The target is a bacterial TfoX N-terminal domain-containing protein, possibly just one domain of it: MRRPSAARGTLKSMRVTDGFRAFVLEQLSRVKAVRARAMFGGVGLYAGDLFFGIVAADTLYLKVDDSNRARYEAAGMKPFKPYAERAMTMSYYQVPAHVIEDADELAAWARASVRAAERARTQGPVRRRR

The starting binder is a nanobody, numbered sequentially along its chain: DVQLVESGGGSVQAGGSLRLSCAASGRISSFNQMAWFRQAPGKEREFVVAIDVESGETSYADSVKGRFTISVDNAKDTVYLQMNSLKPEDTAVYYCAAVRDDPRTGKPKFYWGLGTQVTVSS

The two are predicted to dock like this:
Amino acid sequence: MRRPSAARGTLKSMRVTDGFRAFVLEQLSRVKAVRARAMFGGVGLYAGDLFFGIVAADTLYLKVDDSNRARYEAAGMKPFKPYAERAMTMSYYQVPAHVIEDADELAAWARASVRAAERARTQGPVRRRR
Amino acid sequence: DVQLVESGGGSVQAGGSLRLSCAASGRISSFNQMAWFRQAPGKEREFVVAIDVESGETSYADSVKGRFTISVDNAKDTVYLQMNSLKPEDTAVYYCAAVRDDPRTGKPKFYWGLGTQVTVSS
């Protein structure tokens, strides 16, 4: 029995080359404890255990909240759309080319995204869980 | 090496509910993410929902947001999809999927179940 070919559809269109993955990790070397993990639709980026970025279709996206959204919008960057226009996540935006090419500037943007990820994790309910 | 087996599919009238289960033959804590995809006749397979196994972070397709809920039972190595307010447009084969890094190559390794049919009649 032949398995369905999931890799030929949406997942193939989000493919990340080994070269781009290596480039992104090198450019992020100034950010503490960055590691990459495979995910559906691309590669997930973590600082320690905080998920702060996505690489998909050889494009870098970083986590955005109200604290850092304006700089992405001012650069004309759009939210990440991993599965056609029906599936959107408003919390990740494309990084401009001039930022990804400058490791010092990228580190500043990435650290802001790590802080955004930390805020999102620690803003749990104040009530006791049962 | 690890196998994923879906169950819980069937027929239901619009507005009804179904709960899908996906049992893994190994530890789901070894995966980076687990997910549900679906494929309707004549259409490409589409993303429904994913969960990051370590962090619990979820991402839903807009078409199912608010109606479907993914959950994980690490002790039973099982992932669930609770489907509420079902519509005829939800009719599809639903596939459980998982991904982790292959420790030998460092490349992604994908796992897919064989699928379970969900039919929603009007």
């Amino acid at each position: 029995m032949r398995r369905p070919s999931a890799a030929r559809g949406t997942l193939k269109s989000m493919r990340v080359t080994d070269g781009f993955r290596a480039f992104v990790l090198e450019q992020l070397s100034r950010v503490k404890a960055v590691r990459a993990r495979a995910m559906f639709g691309g590669v997930g980026l973590y600082a320690g255990d905080l998920f702060f970025g996505i690489v998909a279709a050889d494009t870098l996206y970083l986590k955005v909240d109200d604290s850092n959204r304006a700089r992405y919008e001012a650069a004309g960057m759009k939210p990440f759309k991993p599965y056609a226009e029906r599936a959107m996540t408003m919390s990740y935006y494309q990084v401009p080319a001039h930022v990804i090419e400058d490791a010092d500037e990228l580190a500043a943007w990435a650290r802001a995204s790590v802080r955004a990820a930390e805020r999102a994790r620690t803003q749990g309910p104040v009530r006791r869980r049962r | 090496d690890v196998q994923l087996v879906e169950s819980g599919g069937g027929s239901v009238q619009a507005g009804g509910s179904l709960r899908l289960s996906c049992a893994a033959s190994g530890r789901i804590s070894s995966f980076n993410q687990m997910a549900w995809f679906r494929q309707a006749p004549g259409k490409e397979r589409e993303f429904v929902v994913a969960i990051d196994v370590e962090s619990g972070e979820t991402s839903y397709a807009d078409s199912v947001k608010g109606r479907f809920t993914i959950s994980v039972d690490n002790a039973k190595d099982t992932v669930y999809l609770q489907m509420n307010s079902l519509k005829p447009e939800d009719t599809a084969v639903y596939y459980c999927a998982a991904v982790r890094d292959d420790p030998r190559t460092g490349k992604p390794k994908f796992y897919w179940g064989l699928g379970t049919q969900v039919t929603v009649s009007s």

The site spans the target's strand and loop from Arg37 to Phe40, the aromatic Tyr46 and Phe51, the stretch from Ala84 to Met88, and helical residues including Asp18 and Arg21. All structures and binding effects here are computed predictions, with none measured in a laboratory. Each candidate is compared with the parent sequence, the best design up to that point.

What happens with Q33T in CDR1, together with A98L and R100I in CDR3?

Result: Predicted binding is greatly reduced. The parent's Gln33 lies against target Met39 and Phe40 and hydrogen-bonds to the Phe40 backbone, while its Ala98 and Arg100 only graze the target. Threonine may be too short for that bond, but the candidate cannot be placed reliably.

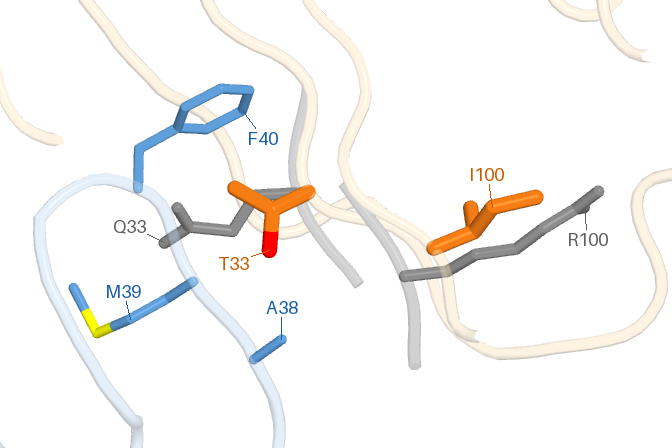
Q33T and R100I laid onto the parent's pose near target Ala38, Met39 and Phe40, with old side chains gray, new ones orange and target residues blue. The close-ups each come from a single predicted structure, whose polar contacts are dashed; a bond that most other predictions lack is treated as absent in the text.

How do K107V and Y111R in CDR3 fare?

Result: They reduce predicted binding and leave the pose uncertain. Binder Lys107 forms a salt bridge with target Asp18, which valine cannot make. Binder Tyr111 has no lasting contact to lose, so the bridge is the likelier explanation.

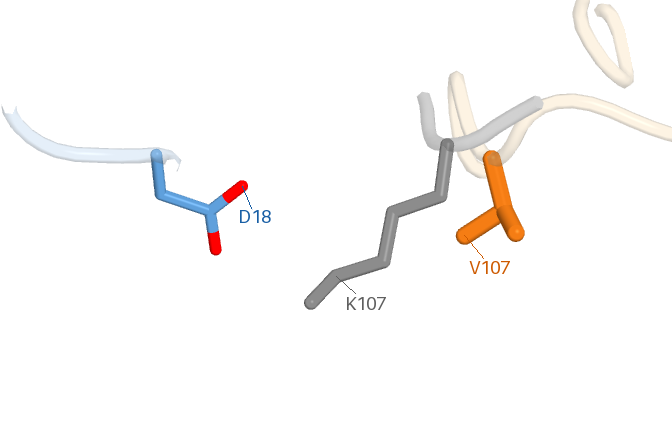
K107V beside target Asp18.

What follows from E57R and S59D in CDR2?

Result: Predicted binding is improved, and this candidate becomes the parent sequence. Binder Ser59 makes no stable contact, whereas Asp59 pairs with target Arg86 and rests on Met88. Binder Arg57 still lies against target Phe51 but lacks the glutamate's bridge to Lys63. The pose moves, and binder Glu54 loses its bridge to target Arg35. The new charge pair plausibly outweighs these losses, though neither substitution is tested alone.

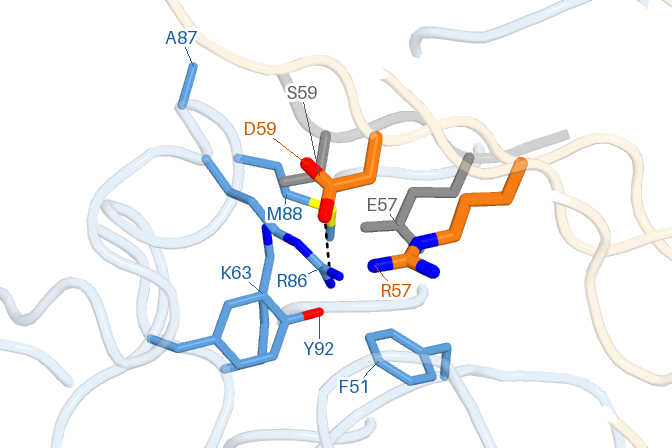
E57R and S59D with target Phe51, Lys63, Arg86 and Met88.

What is the effect of D59Q in CDR2 with D101L in CDR3?

Result: Predicted binding is sharply reduced, and no dependable pose emerges. Glutamine lacks the charge that pairs binder Asp59 with target Arg86. Leucine replaces binder Asp101, which sits against target Arg37 and Ala38 and hydrogen-bonds to the Ala38 backbone. Either loss could be responsible.

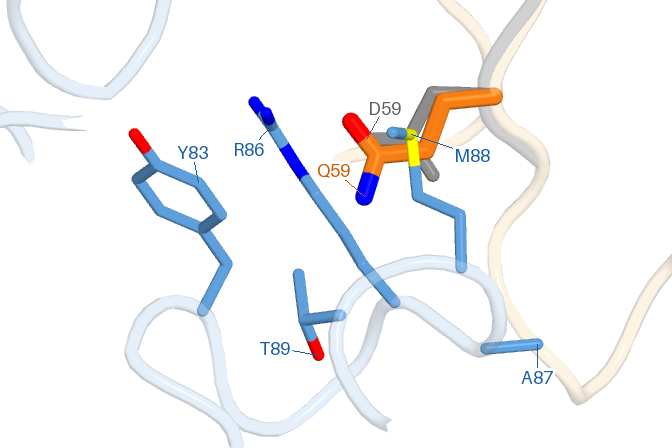
D59Q laid onto the parent's pose near target Arg86, Ala87 and Met88.

How does the binder respond to R57G and T58I in CDR2, plus K107S in CDR3?

Result: The combination greatly reduces predicted binding. With the pose unresolved, the explanation rests on what is removed: glycine has no side chain to lay on target Phe51, and serine cannot form a salt bridge with target Asp18. The parent's Thr58 holds no regular contact.

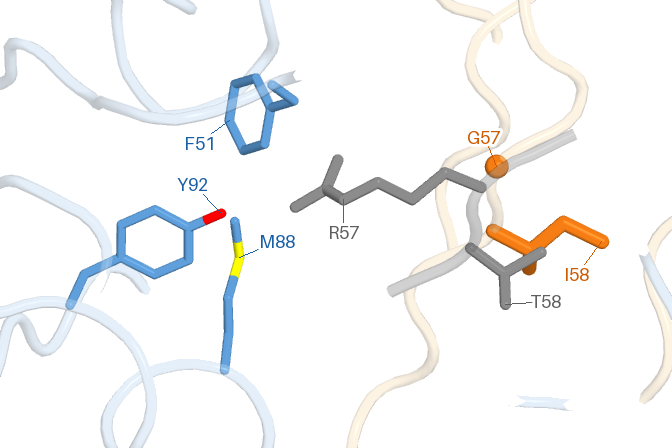
R57G and T58I near target Phe51, Met88 and Tyr92.

What about N32L in CDR1, with E54L and R57D in CDR2?

Result: Predicted binding is much reduced, with no trustworthy placement. Binder Asn32 hydrogen-bonds to target Arg37 and the Ala38 backbone, which a leucine side chain cannot do. Aspartate may also be too short to reach target Phe51. Binder Glu54 only brushes target Arg35 and Arg37, so it has little to lose.

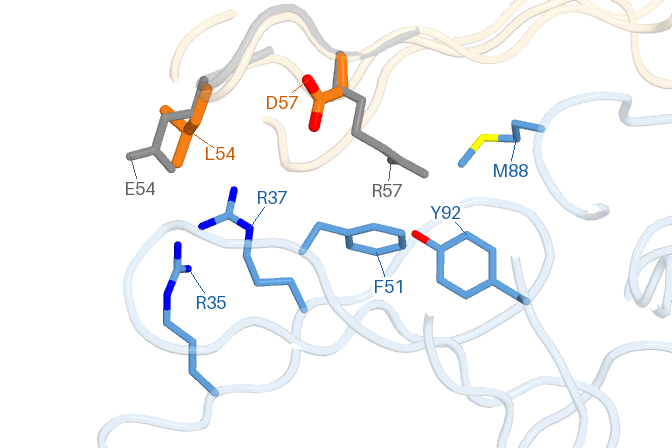
R57D and E54L laid onto the parent's pose near target Arg35, Arg37 and Phe51.

Where do F31W in CDR1, and T58N and D59N in CDR2, lead?

Result: Predicted binding is reduced. The pose changes, and binder Asn59 holds neither Arg86 nor Met88 of the target. Binder position 31 still only skims target Arg37, and position 58 remains unengaged. Since asparagine is nearly the same shape as aspartate, the missing charge is a likely cause.

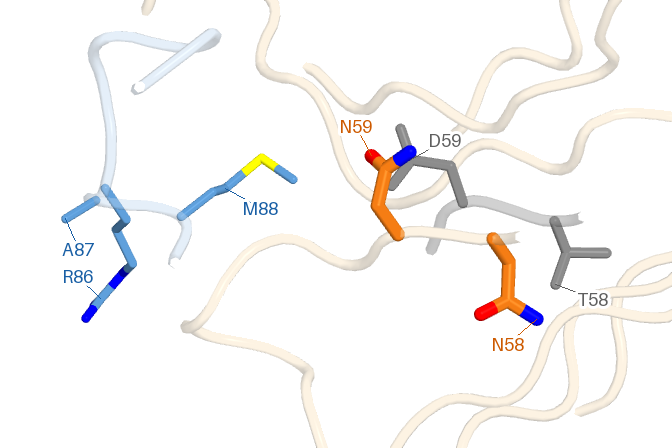
D59N and T58N near target Arg86, Ala87 and Met88.

What comes of R57K in CDR2 and D101E in CDR3?

Result: Although both preserve charge, predicted binding is greatly reduced. Binder Lys57 loses the contact with target Phe51, perhaps because it lacks arginine's flat end group. Binder Glu101 retains the aspartate's contacts with target Arg37 and Ala38, so the contacts do not readily explain so large a drop.

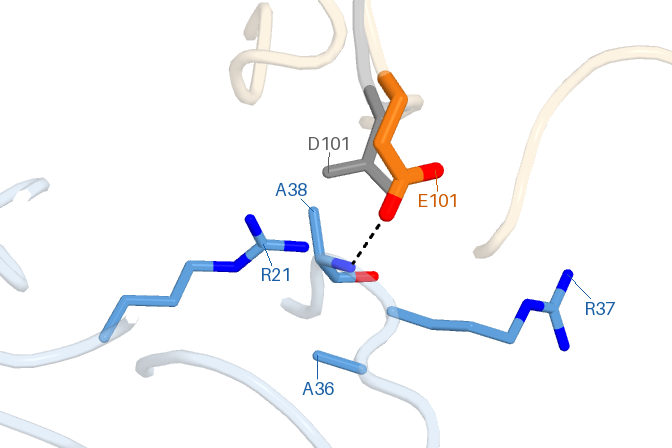
D101E with target Arg21, Arg37 and Ala38.

And if R57K is paired with P108I in CDR3?

Result: This pair reduces predicted binding. Binder Lys57 again leaves target Phe51, while Ile108 presses on target Ala38, which the proline only grazes. In the altered pose, binder Asp52 trades its hydrogen bond to target Tyr46 for a bridge to Arg37, and binder Asn32 loses its hydrogen bond to that arginine. The added packing apparently does not compensate.

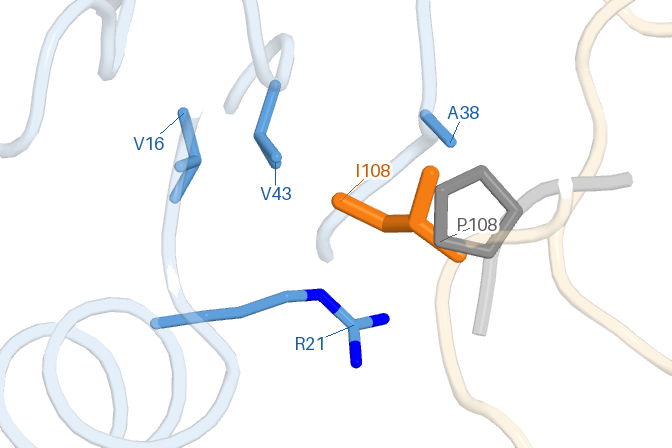
P108I near target Val16, Arg21, Ala38 and Val43.

What do R57P in CDR2 and A97V in CDR3 do?

Result: Predicted binding is severely reduced, and the complex cannot be modelled with confidence. Binder Ala97 already touches target Phe40, so valine may crowd the ring. Proline removes the arginine lying on target Phe51 and could distort the binder's backbone.

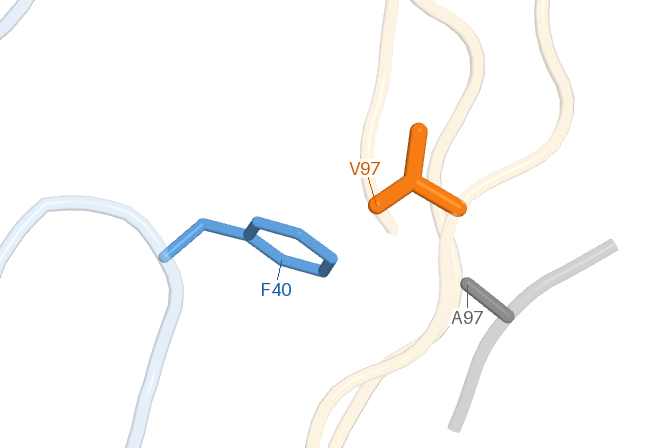
A97V beside target Phe40.

How do Q33E in CDR1 and E54I in CDR2 compare with the parent sequence?

Result: They improve predicted binding and are carried forward. Binder Glu33 keeps the glutamine's contacts with target Met39 and Phe40 and adds a salt bridge to Arg86. Binder Ile54 settles against target Arg37, Tyr46 and Asp49, where the glutamate was scarcely engaged. As the pose adjusts, binder Asp59 gains a hydrogen bond to the target's Met88 backbone, while Asn32 loses its bond to target Arg37. Both the added charge and the closer packing may contribute.

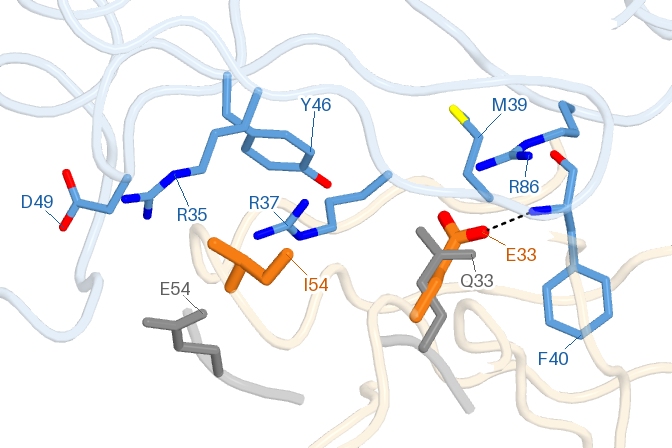
Q33E and E54I with target Arg37, Met39, Phe40, Tyr46, Asp49 and Arg86.

What happens when D52E in CDR2 joins A98V and F110R in CDR3?

Result: Predicted binding is greatly reduced. Binder Glu52 keeps its hold on target Tyr46, Val98 remains marginal, and Arg110 still meets target Phe40 while adding a hydrogen bond to the Met39 backbone. Binder Asn32 regains its bond to target Arg37, but Lys107 loses its bridge to target Asp18. That loss may matter, though the contacts hardly account for the size of the decline.

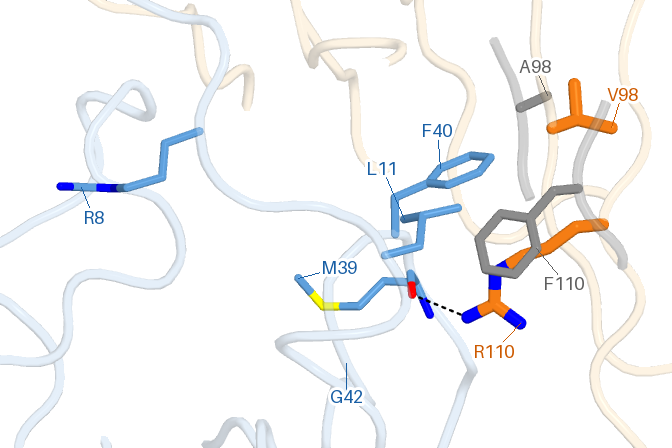
F110R and A98V near target Arg8, Leu11, Met39 and Phe40.

What is the outcome of D52N and R57Q in CDR2, with F110D in CDR3?

Result: Predicted binding is improved, giving a new parent sequence. Binder Asn52 preserves the hydrogen bond and packing with target Tyr46. Binder Gln57 only brushes target Phe51, but it removes a positive charge close to target Arg86, which may ease repulsion. Binder Asp110 lies against target Arg8, where the phenylalanine lay on Phe40. In the shifted pose, binder Asp101 gains a bridge to target Arg21, and binder Tyr60 loses a backbone hydrogen bond to target Ala87. A better charge match is a reasonable inference, but no single substitution can take the credit.

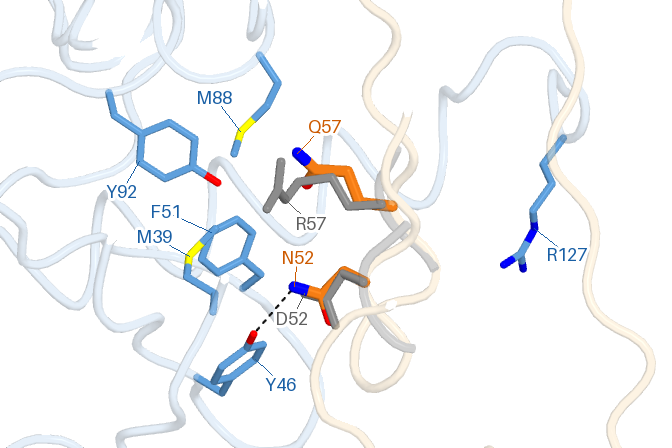
R57Q and D52N near target Tyr46, Phe51, Met88 and Tyr92.

What about S55N in CDR2 and D110N in CDR3?

Result: Predicted binding is essentially unchanged, and the parent sequence stays. Binder position 55 touches target Asp49 and Phe51 only lightly with either side chain. Binder Asn110 leaves target Arg8 and just grazes Phe40, and some packing by binder Glu33, Asn52 and Ile54 is lost as the pose moves. The Arg8 contact therefore seems dispensable.

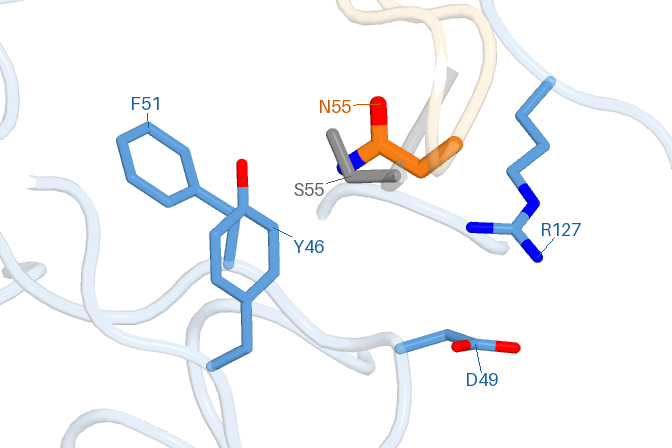
S55N near target Tyr46, Asp49 and Phe51.

How do N52D and D59F in CDR2 fare?

Result: They sharply reduce predicted binding. Binder Asp52 contacts target Tyr46 just as asparagine does. Binder Phe59 turns to target Met39 and Phe51, abandoning the Arg86 bridge and the hydrogen bonds to the Ala87 and Met88 backbone. The pose changes and packing is lost elsewhere too. Aromatic contact seems a poor replacement for this polar network.

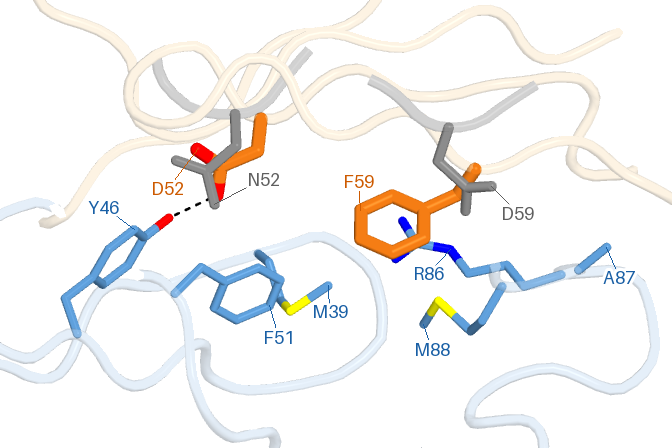
D59F and N52D with target Met39, Tyr46, Phe51, Arg86 and Met88.

What follows from E33W in CDR1, with I54L and D59W in CDR2?

Result: Predicted binding is greatly reduced. Binder Trp33 covers target Met39, Phe40 and Phe51, and Trp59 reaches target Phe80, Pro82, Met90 and Tyr92. However, both salt bridges to target Arg86 disappear, along with the backbone hydrogen bonds these positions made. In the displaced pose, binder Leu54 has no lasting contact. The new hydrophobic packing apparently cannot repay these losses.

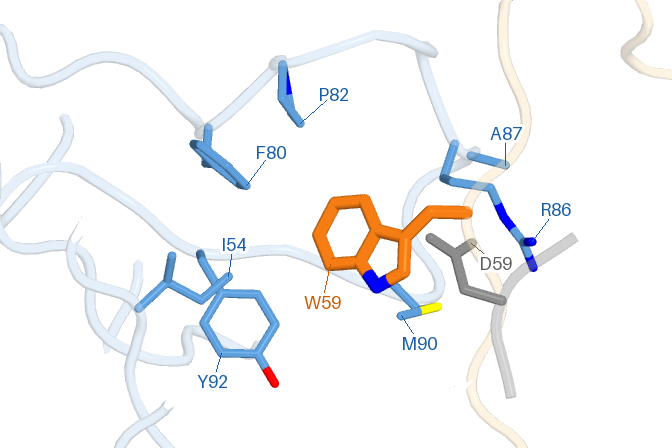
D59W near target Phe80, Pro82, Arg86, Met90 and Tyr92.

The best design carries Q33E, D52N, E54I, E57Q, S59D and F110D, and its predicted binding is greatly improved over the start, with a confidently modelled interface: DVQLVESGGGSVQAGGSLRLSCAASGRISSFNEMAWFRQAPGKEREFVVAINVISGQTDYADSVKGRFTISVDNAKDTVYLQMNSLKPEDTAVYYCAAVRDDPRTGKPKDYWGLGTQVTVSS

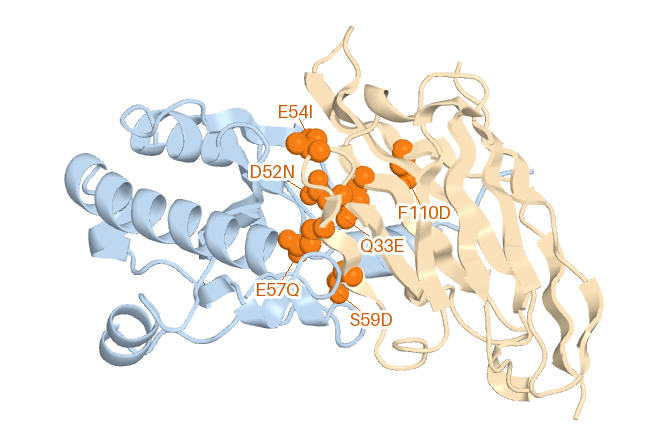
The final complex, with the target pale blue, the binder pale orange and side chains that differ from the start as orange spheres.

The predictions favor a binder that surrounds target Phe40 with Ala35, Phe37, Ala97 and Val99, and meets target Arg86 with acidic side chains at positions 33 and 59. Asp59 has the most consistent support, as every candidate replacing it has reduced predicted binding, although always alongside other substitutions. The favored design also holds the target's Ala38 backbone through Asn32 and Asp101, and pairs Asp101 with target Arg21 and Lys107 with target Asp18. At target Tyr46, it places a short hydrogen-bonding side chain at position 52 and isoleucine at 54, where leucine appears only in poorer candidates. Neutral glutamine suits position 57, while positions 55 and 110 seem to tolerate some polar variation.

The predictions argue against trading the charged contacts for hydrophobic bulk and against removing Lys107. They also suggest caution in enlarging Ala97 or Ala98, and in assuming that a substitution is harmless because it preserves charge.